A binder for this site on a bacterial multi-ubiquitin domain-containing protein faced a mixed chemical problem: to cover aromatic and aliphatic side chains on the strands while accommodating the charged and polar groups beside them. The binder was a nanobody (VHH), numbered sequentially along its chain rather than by an antibody scheme. All structures and binding effects were computed, and none was measured.

Target sequence: MEREKDQQHDDHGKENVTITIDDNPWTVHRGHHTVAELKTLAGVPLAYDLDRVIDGKFEPLPDDGGVTIKGGEIFISHVKDGSSS

Starting nanobody: QVQLVESGGGLVQTGDSLRLSCAASGRSISDYSTGWFRQAPGKERELVAAITGKLGIEYYADFAKGRFTISRDNAKNMLYLRMSSLKPEDTAVYYCAARPGFALAESRDEYDYWGQGTQVTVSS

The two are predicted to dock like this:
């Protein structure tokens, strides 16, 4: 393959970090991900909401939105039920 | 099939604290998303709090935040609800409930297993 020269940090956008979705760890690249990508990764039905858990608070993520991953984020899926909050 | 039995309800005064217990059997509660619901006469059964996953991620209804604490003891297969600063509007039958998997759910229709309930009455 290639030589062993490695060297420095030449993995731009390839740095991998760990996040948690529905109690399972996942390794993803640092940076932007869509909510749909995260759902698909963790086997979460697209019809469910994905919430980010920060300091014990649940922040719903828009289904058509994204999130910037830095490592250590915790997500939980949330079954939609219409008007419940 | 998991079986759930609540206990610890009773008559208390405004401002009191009370701890409800839910004994599970048949299956480990660590395999379920679990929670407490309550139902006052003439009202819909509503979520109070839920706890899910091995991380023990807790979710609270707005009325419960700051006053109620859900917890569990996986070794004893127990789920708890500690209620403090109780008010007359907290008067209800409290139910322990469980659903398979780790997704949070707020609707009673999403929970498969239920206890028979324990009455909490808060007098003024």
């Amino acid at each position: 393959m290639e030589r062993e020269k490695d060297q420095q940090h030449d993995d731009h956008g390839k740095e991998n970090v760990t996040i948690t979705i529905d109690d399972n760890p996942w390794t993803v690249h640092r940076g932007h991900h869509t909510v749909a990508e995260l759902k698909t990764l963790a086997g979460v039905p697209l019809a469910y909401d994905l919430d980010r858990v920060i300091d014990g608070k649940f922040e719903p993520l828009p289904d058509d939105g994204g999130v910037t991953i830095k490592g250590g984020e915790i997500f939980i899926s949330h079954v939609k039920d219409g008007s419940s909050s | 099939q998991v079986q759930l039995v609540e206990s610890g309800g009773g008559l208390v005064q405004t401002g009191d604290s009370l701890r409800l217990s839910c004994a599970a059997s048949g299956r480990s509660i660590s395999d379920y998303s679990t929670g407490w619901f309550r139902q006052a006469p003439g009202k819909e059964r509503e979520l109070v709090a839920a706890i899910t996953g091995k991380l023990g991620i807790e979710y609270y209804a707005d009325f419960a935040k700051g006053r109620f604490t859900i917890s569990r003891d996986n070794a004893k297969n127990m789920l708890y609800l500690r209620m403090s600063s109780l008010k007359p509007e907290d008067t209800a039958v409290y139910y322990c409930a469980a659903r398979p998997g780790f997704a949070l759910a707020e609707s009673r229709d999403e929970y498969d297993y239920w206890g028979q309930g324990t009455q909490v009455t808060v007098s003024s």

The nanobody was modelled as meeting the target through its CDR2 and CDR3 loops. Each variant was made from the running best and compared with it.

## Variant 1

In CDR2, serine in place of Gly53 was predicted to weaken binding. The glycine had only grazed the target's Asp23, yet the variant could not be placed with confidence. The loop may have depended on glycine's small size or backbone freedom.

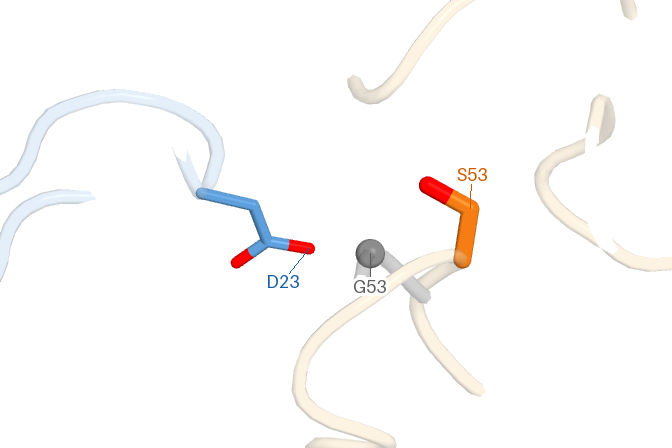
Serine in place of Gly53 near the target's Asp23, with the old side chain gray, the new one orange and target residues blue. Each close-up shows one of several predicted models, with close polar atoms joined by dashes; only those that persist from model to model count as bonds in the text.

## Variant 2

Grafting methionine in place of Ala103, isoleucine in place of Leu104 and leucine in place of Ala105 onto CDR3 greatly loosened the predicted grip. Both alanines had rested on the target, while Leu104 had packed against its Phe58, Ile76 and His78 and formed backbone-to-backbone hydrogen bonds with its Ser77 and Val79. No reliable pose remained. Added bulk and branching may have disturbed this pairing, but no single mutation could be blamed.

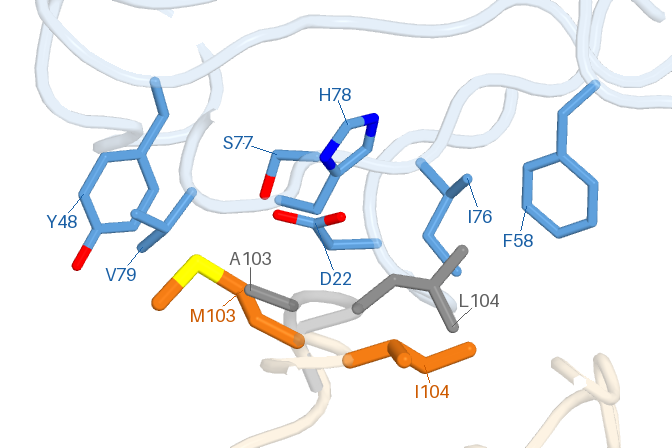
Isoleucine in place of Leu104 and methionine in place of Ala103, with target residues including Tyr48, Phe58, Ser77 and His78.

## Variant 3

Introduced into CDR2, serine in place of Lys54 left the computed affinity about the same. Serine kept the backbone hydrogen bond to the target's Asp23 and added one from its side chain, but the binder's Leu55 lost its own bond to that aspartate. Gain and loss apparently cancelled, and the starting design remained the running best.

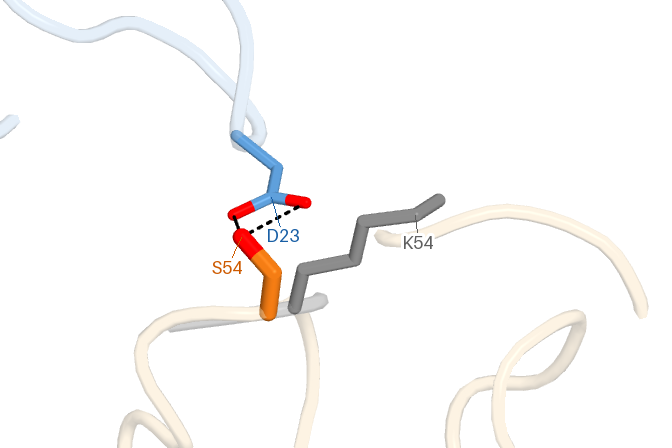
Serine in place of Lys54 beside the target's Asp23.

## Variant 4

With proline in place of Leu104 in CDR3, predicted binding deteriorated sharply, and no dependable pose emerged. Proline lacks both an amide hydrogen and leucine's reach, so it probably compromised the backbone pairing along the target's Ser77 and Val79 as well as the packing on its Phe58.

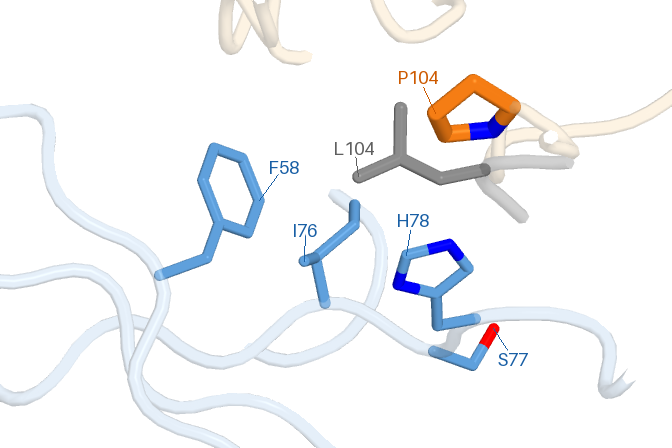
Proline in place of Leu104, laid onto the earlier design's pose, with the target's Phe58, Ile76, Ser77 and His78.

## Variant 5

In CDR3, serine in place of Ala103 was predicted to strengthen binding. Alanine had simply packed against the target's Tyr48 and Ser77. Serine kept the Tyr48 contact and hydrogen-bonded to the target's Asp22 and Ser77, suggesting that a small hydroxyl side chain suited this polar spot. Although the binder's Thr52 left the target's Ile76, this variant became the running best.

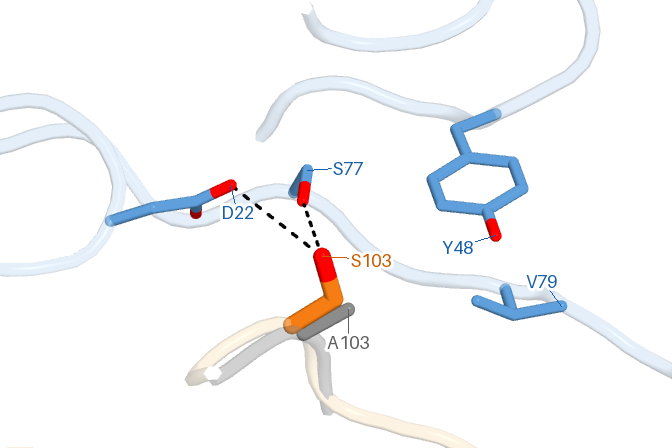
Serine in place of Ala103 among the target's Asp22, Tyr48, Ser77 and Val79.

## Variant 6

Grafting methionine in place of Ser103 onto the running best loosened its modelled grip. Methionine packed on the target's Tyr48, Ser77 and Val79 but gave up serine's hydrogen bonds. The binder's Glu106 gained contacts with the target's Val79 and Lys80, while its Ala105 lost Val79. The new contacts apparently did not repay the loss of the hydroxyl.

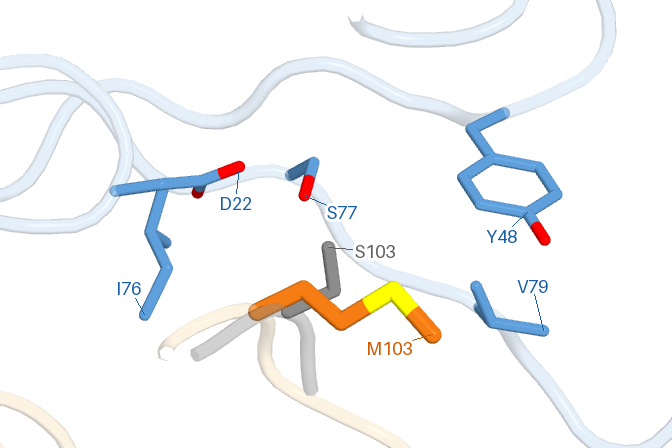
Methionine in place of Ser103, with the target's Asp22, Tyr48, Ile76, Ser77 and Val79.

## Variant 7

Introduced into CDR2, lysine in place of Gly53 compromised the predicted affinity. Its backbone hydrogen-bonded to the target's Asp23, which also gained contacts with the binder's Thr52 and Leu55. However, Leu55 left the target's Ile74, and the binder's Ser103 lost its bond to Ser77. As with serine here, a side chain seemed to unsettle the fit.

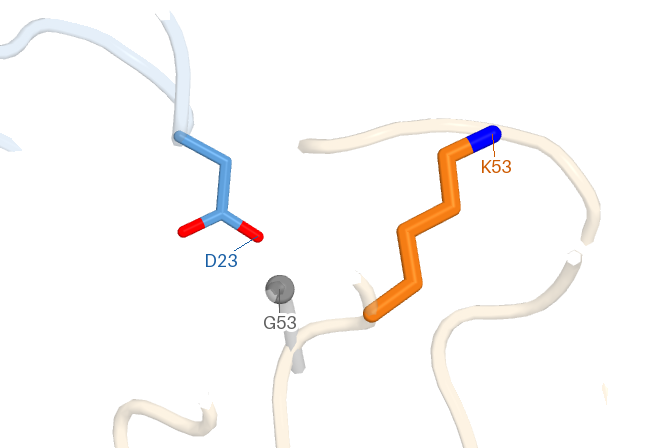
Lysine in place of Gly53 near the target's Asp23.

## Variant 8

With tyrosine in place of Leu55 in CDR2, computed binding declined. Leucine had packed on the target's Ile74 and bonded to its Asp23 through the backbone, whereas tyrosine merely brushed Asp23. The larger, rigid ring probably could not settle where the aliphatic chain had.

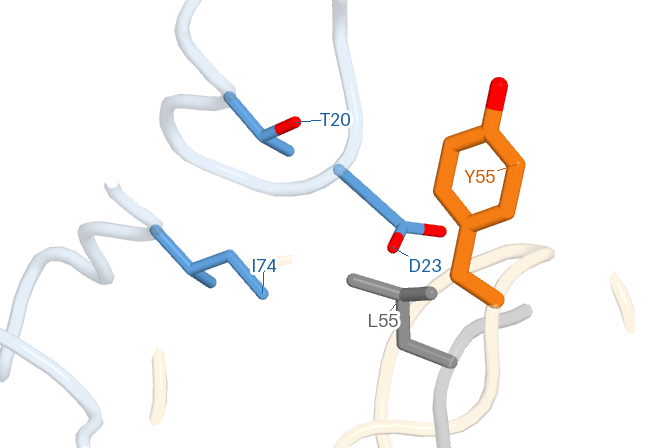
Tyrosine in place of Leu55, with the target's Thr20, Asp23 and Ile74.

## Variant 9

In CDR3, phenylalanine in place of Ser103 was predicted to weaken binding greatly, and the complex could not be modelled confidently. The ring offered no substitute for serine's hydrogen bonds to the target's Asp22 and Ser77, and was probably too bulky for the space.

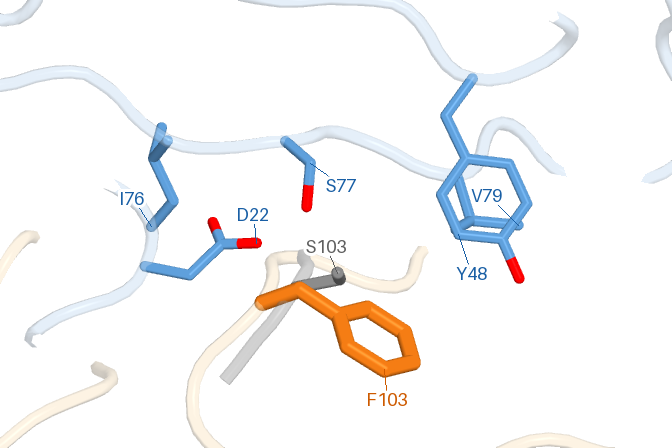
Phenylalanine in place of Ser103, with the target's Asp22, Tyr48, Ile76, Ser77 and Val79.

## Variant 10

Grafting leucine in place of Arg99 onto CDR3 loosened the predicted grip. Arginine had only skimmed the target's Tyr48 and Val79, and leucine made no lasting contact. The binder's Leu104 and Ala105 also lost their packing on the target's Ile76 and Val79, respectively, so arginine may have helped position the loop.

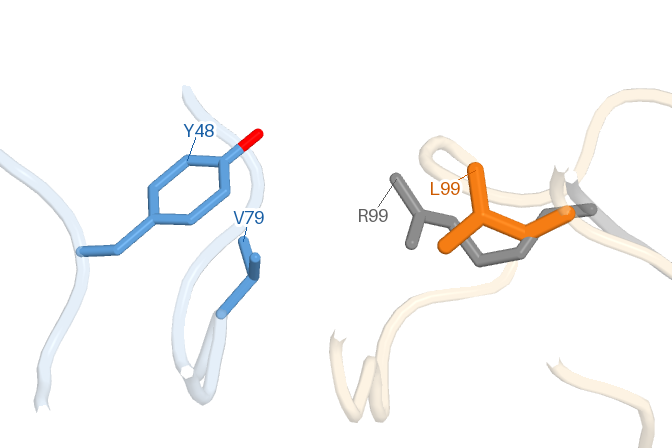
Leucine in place of Arg99 near the target's Tyr48 and Val79.

## Variant 11

Introduced into CDR3, glycine in place of Phe102 improved the computed affinity. The ring had lain against the target's Asp22 and Asp23, poor partners for a nonpolar group, and glycine hardly touched them. The binder's Thr52 and Leu55 gained packing on the target's Ile76, and its Glu106 paired with the Val79 backbone, although Leu104 left Ile76 and Ser103 lost its bond to Ser77. Removing the ring may have let both loops reseat. This variant became the running best.

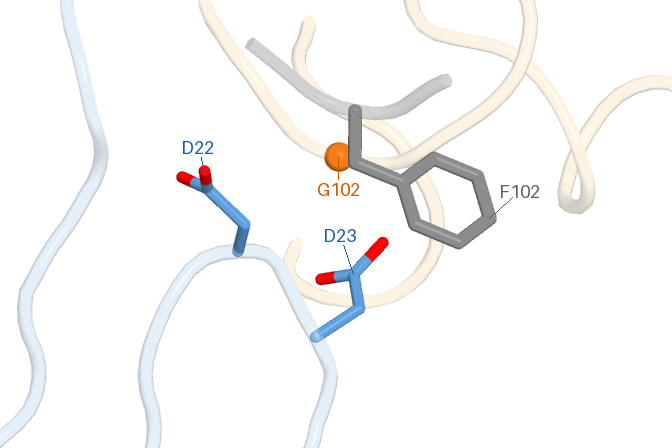
Glycine in place of Phe102 beside the target's Asp22 and Asp23.

## Variant 12

With tyrosine in place of Glu58 in CDR2, and threonine in place of Ser103 and valine in place of Ala105 in CDR3, predicted binding improved. Threonine restored the hydrogen bond to the target's Ser77 and the packing on its Tyr48, while the other two positions stayed peripheral. The binder's Arg99 gained a hydrogen bond to Tyr48, its Leu55 traded the target's Ile74 for Thr20, and its Tyr59 left the target's His78. No mutation could be credited alone, and all three were carried forward.

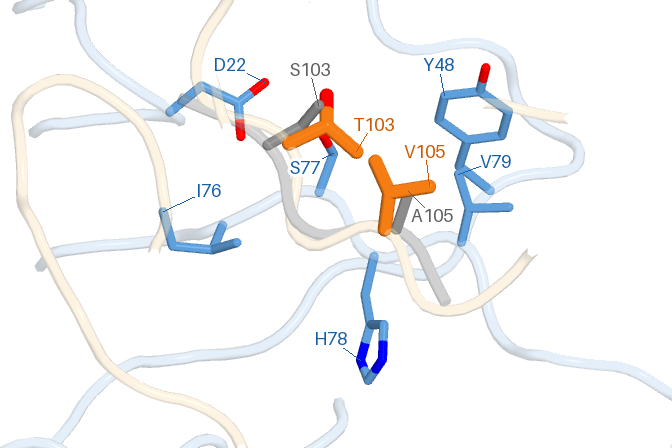
Threonine in place of Ser103 and valine in place of Ala105, with target residues including Tyr48, Ser77 and Val79.

## Variant 13

In CDR3, serine in place of Thr103, alanine in place of Val105 and arginine in place of Glu106 were together predicted to weaken binding. Serine made only glancing contact, and alanine none that persisted. Arginine still hydrogen-bonded to the target's His78 and Val79 but lacked glutamate's packing on Lys80 and Asp81. The binder's Leu104 and Arg99 lost their bonds to the target's Val79 and Tyr48, respectively, suggesting a loosening of the whole loop.

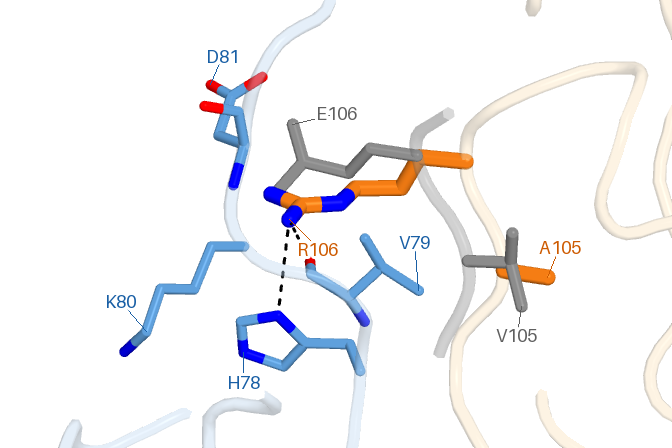
Arginine in place of Glu106 and alanine in place of Val105, with the target's His78, Val79, Lys80 and Asp81.

## Variant 14

Grafting glutamine in place of Glu106 onto the running best greatly loosened its modelled grip, leaving no trustworthy pose. Glutamate had hydrogen-bonded to the target's His78, paired with its Val79 backbone and packed on its Lys80 and Asp81. Because glutamine has nearly the same shape, the negative charge probably mattered.

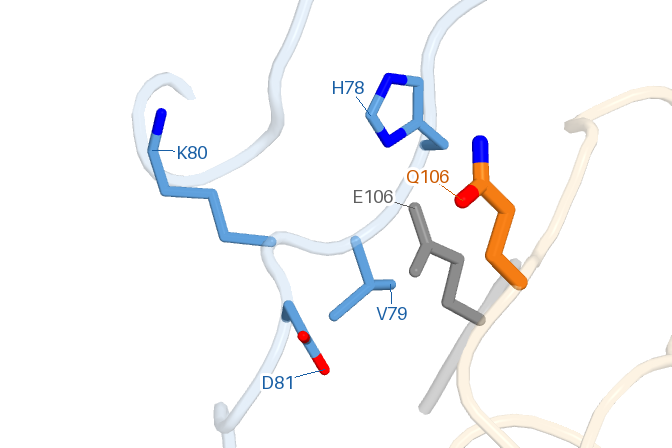
Glutamine in place of Glu106, with the target's His78, Val79, Lys80 and Asp81.

## Variant 15

Introduced into CDR2, glutamate in place of Tyr59 severely compromised the predicted affinity. Tyrosine had packed against the target's Phe58, whereas glutamate found no stable partner and the nanobody took a different pose. The contact between the aromatic rings likely helped fix its orientation.

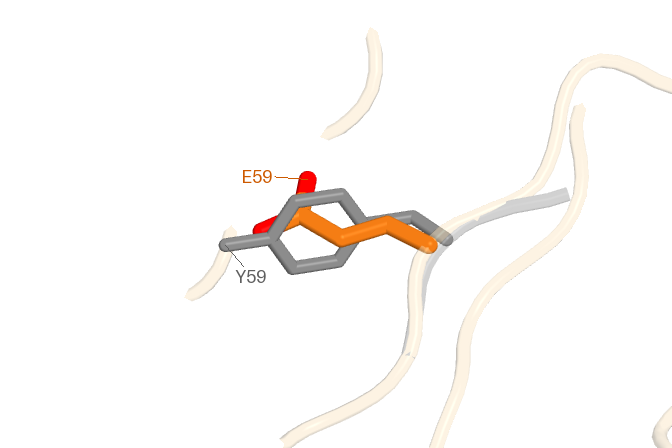
Glutamate in place of Tyr59, with the old binder laid onto the new pose and no target residue close enough to be drawn.

## Variant 16

With arginine in place of Glu106 as the sole mutation, computed binding fell steeply, and no pose was convincing. Reversing the charge near the target's His78 and Lys80 was probably unfavorable, consistent with the glutamine result. The contacts did not explain why arginine had cost less in variant 13.

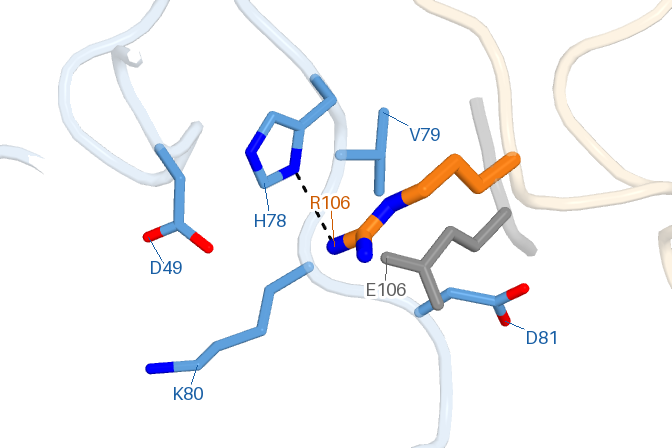
Arginine in place of Glu106, with the target's Asp49, His78, Val79, Lys80 and Asp81.

## Variant 17

In CDR3, asparagine in place of Arg99 was predicted to weaken binding greatly, and the placement became uncertain. Arginine had both packed against and hydrogen-bonded to the target's Tyr48. Asparagine, like leucine earlier, probably lacked the reach or charge needed here.

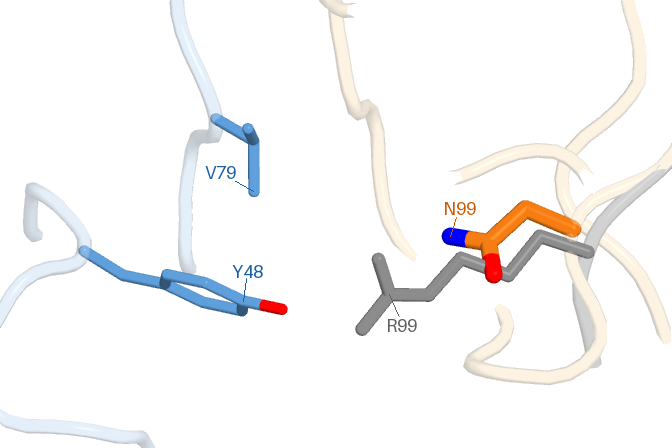
Asparagine in place of Arg99, laid onto the earlier design's pose, with the target's Tyr48 and Val79.

## The resulting design

Variant 12 was the best overall, differing from the start at Tyr58, Gly102, Thr103 and Val105. It was predicted to bind far better than the starting nanobody, although its modelled interface was only moderately certain.

Final nanobody: QVQLVESGGGLVQTGDSLRLSCAASGRSISDYSTGWFRQAPGKERELVAAITGKLGIYYYADFAKGRFTISRDNAKNMLYLRMSSLKPEDTAVYYCAARPGGTLVESRDEYDYWGQGTQVTVSS

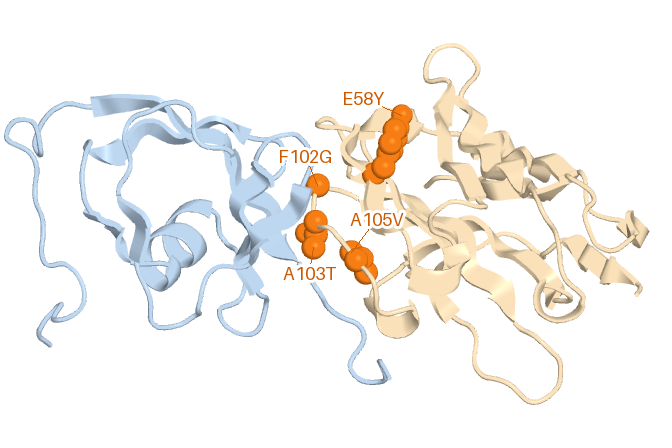
The whole final complex, with the target pale blue, the binder pale orange and side chains that differ from the start as orange spheres.

The predictions favored a CDR3 that paired its backbone with the target's Ser77 and Val79 and placed Leu104 against the target's Phe58 and His78. Around it, they favored a small hydroxyl residue at binder position 103 for the target's Tyr48 and Ser77, Arg99 reaching Tyr48, and a negatively charged Glu106 beside His78 and Lys80. In CDR2, they favored Tyr59 on the target's Phe58, Leu55 against its Thr20 and Ile76, and backbone hydrogen bonds to its Asp23. Glycine was preferred at binder positions 53 and 102, near the target's aspartates.

The predictions argued against large nonpolar side chains at binder positions 102 and 103, proline at 104, tyrosine at 55, glutamate at 59, shorter side chains at 99, and removal or reversal of the charge at 106.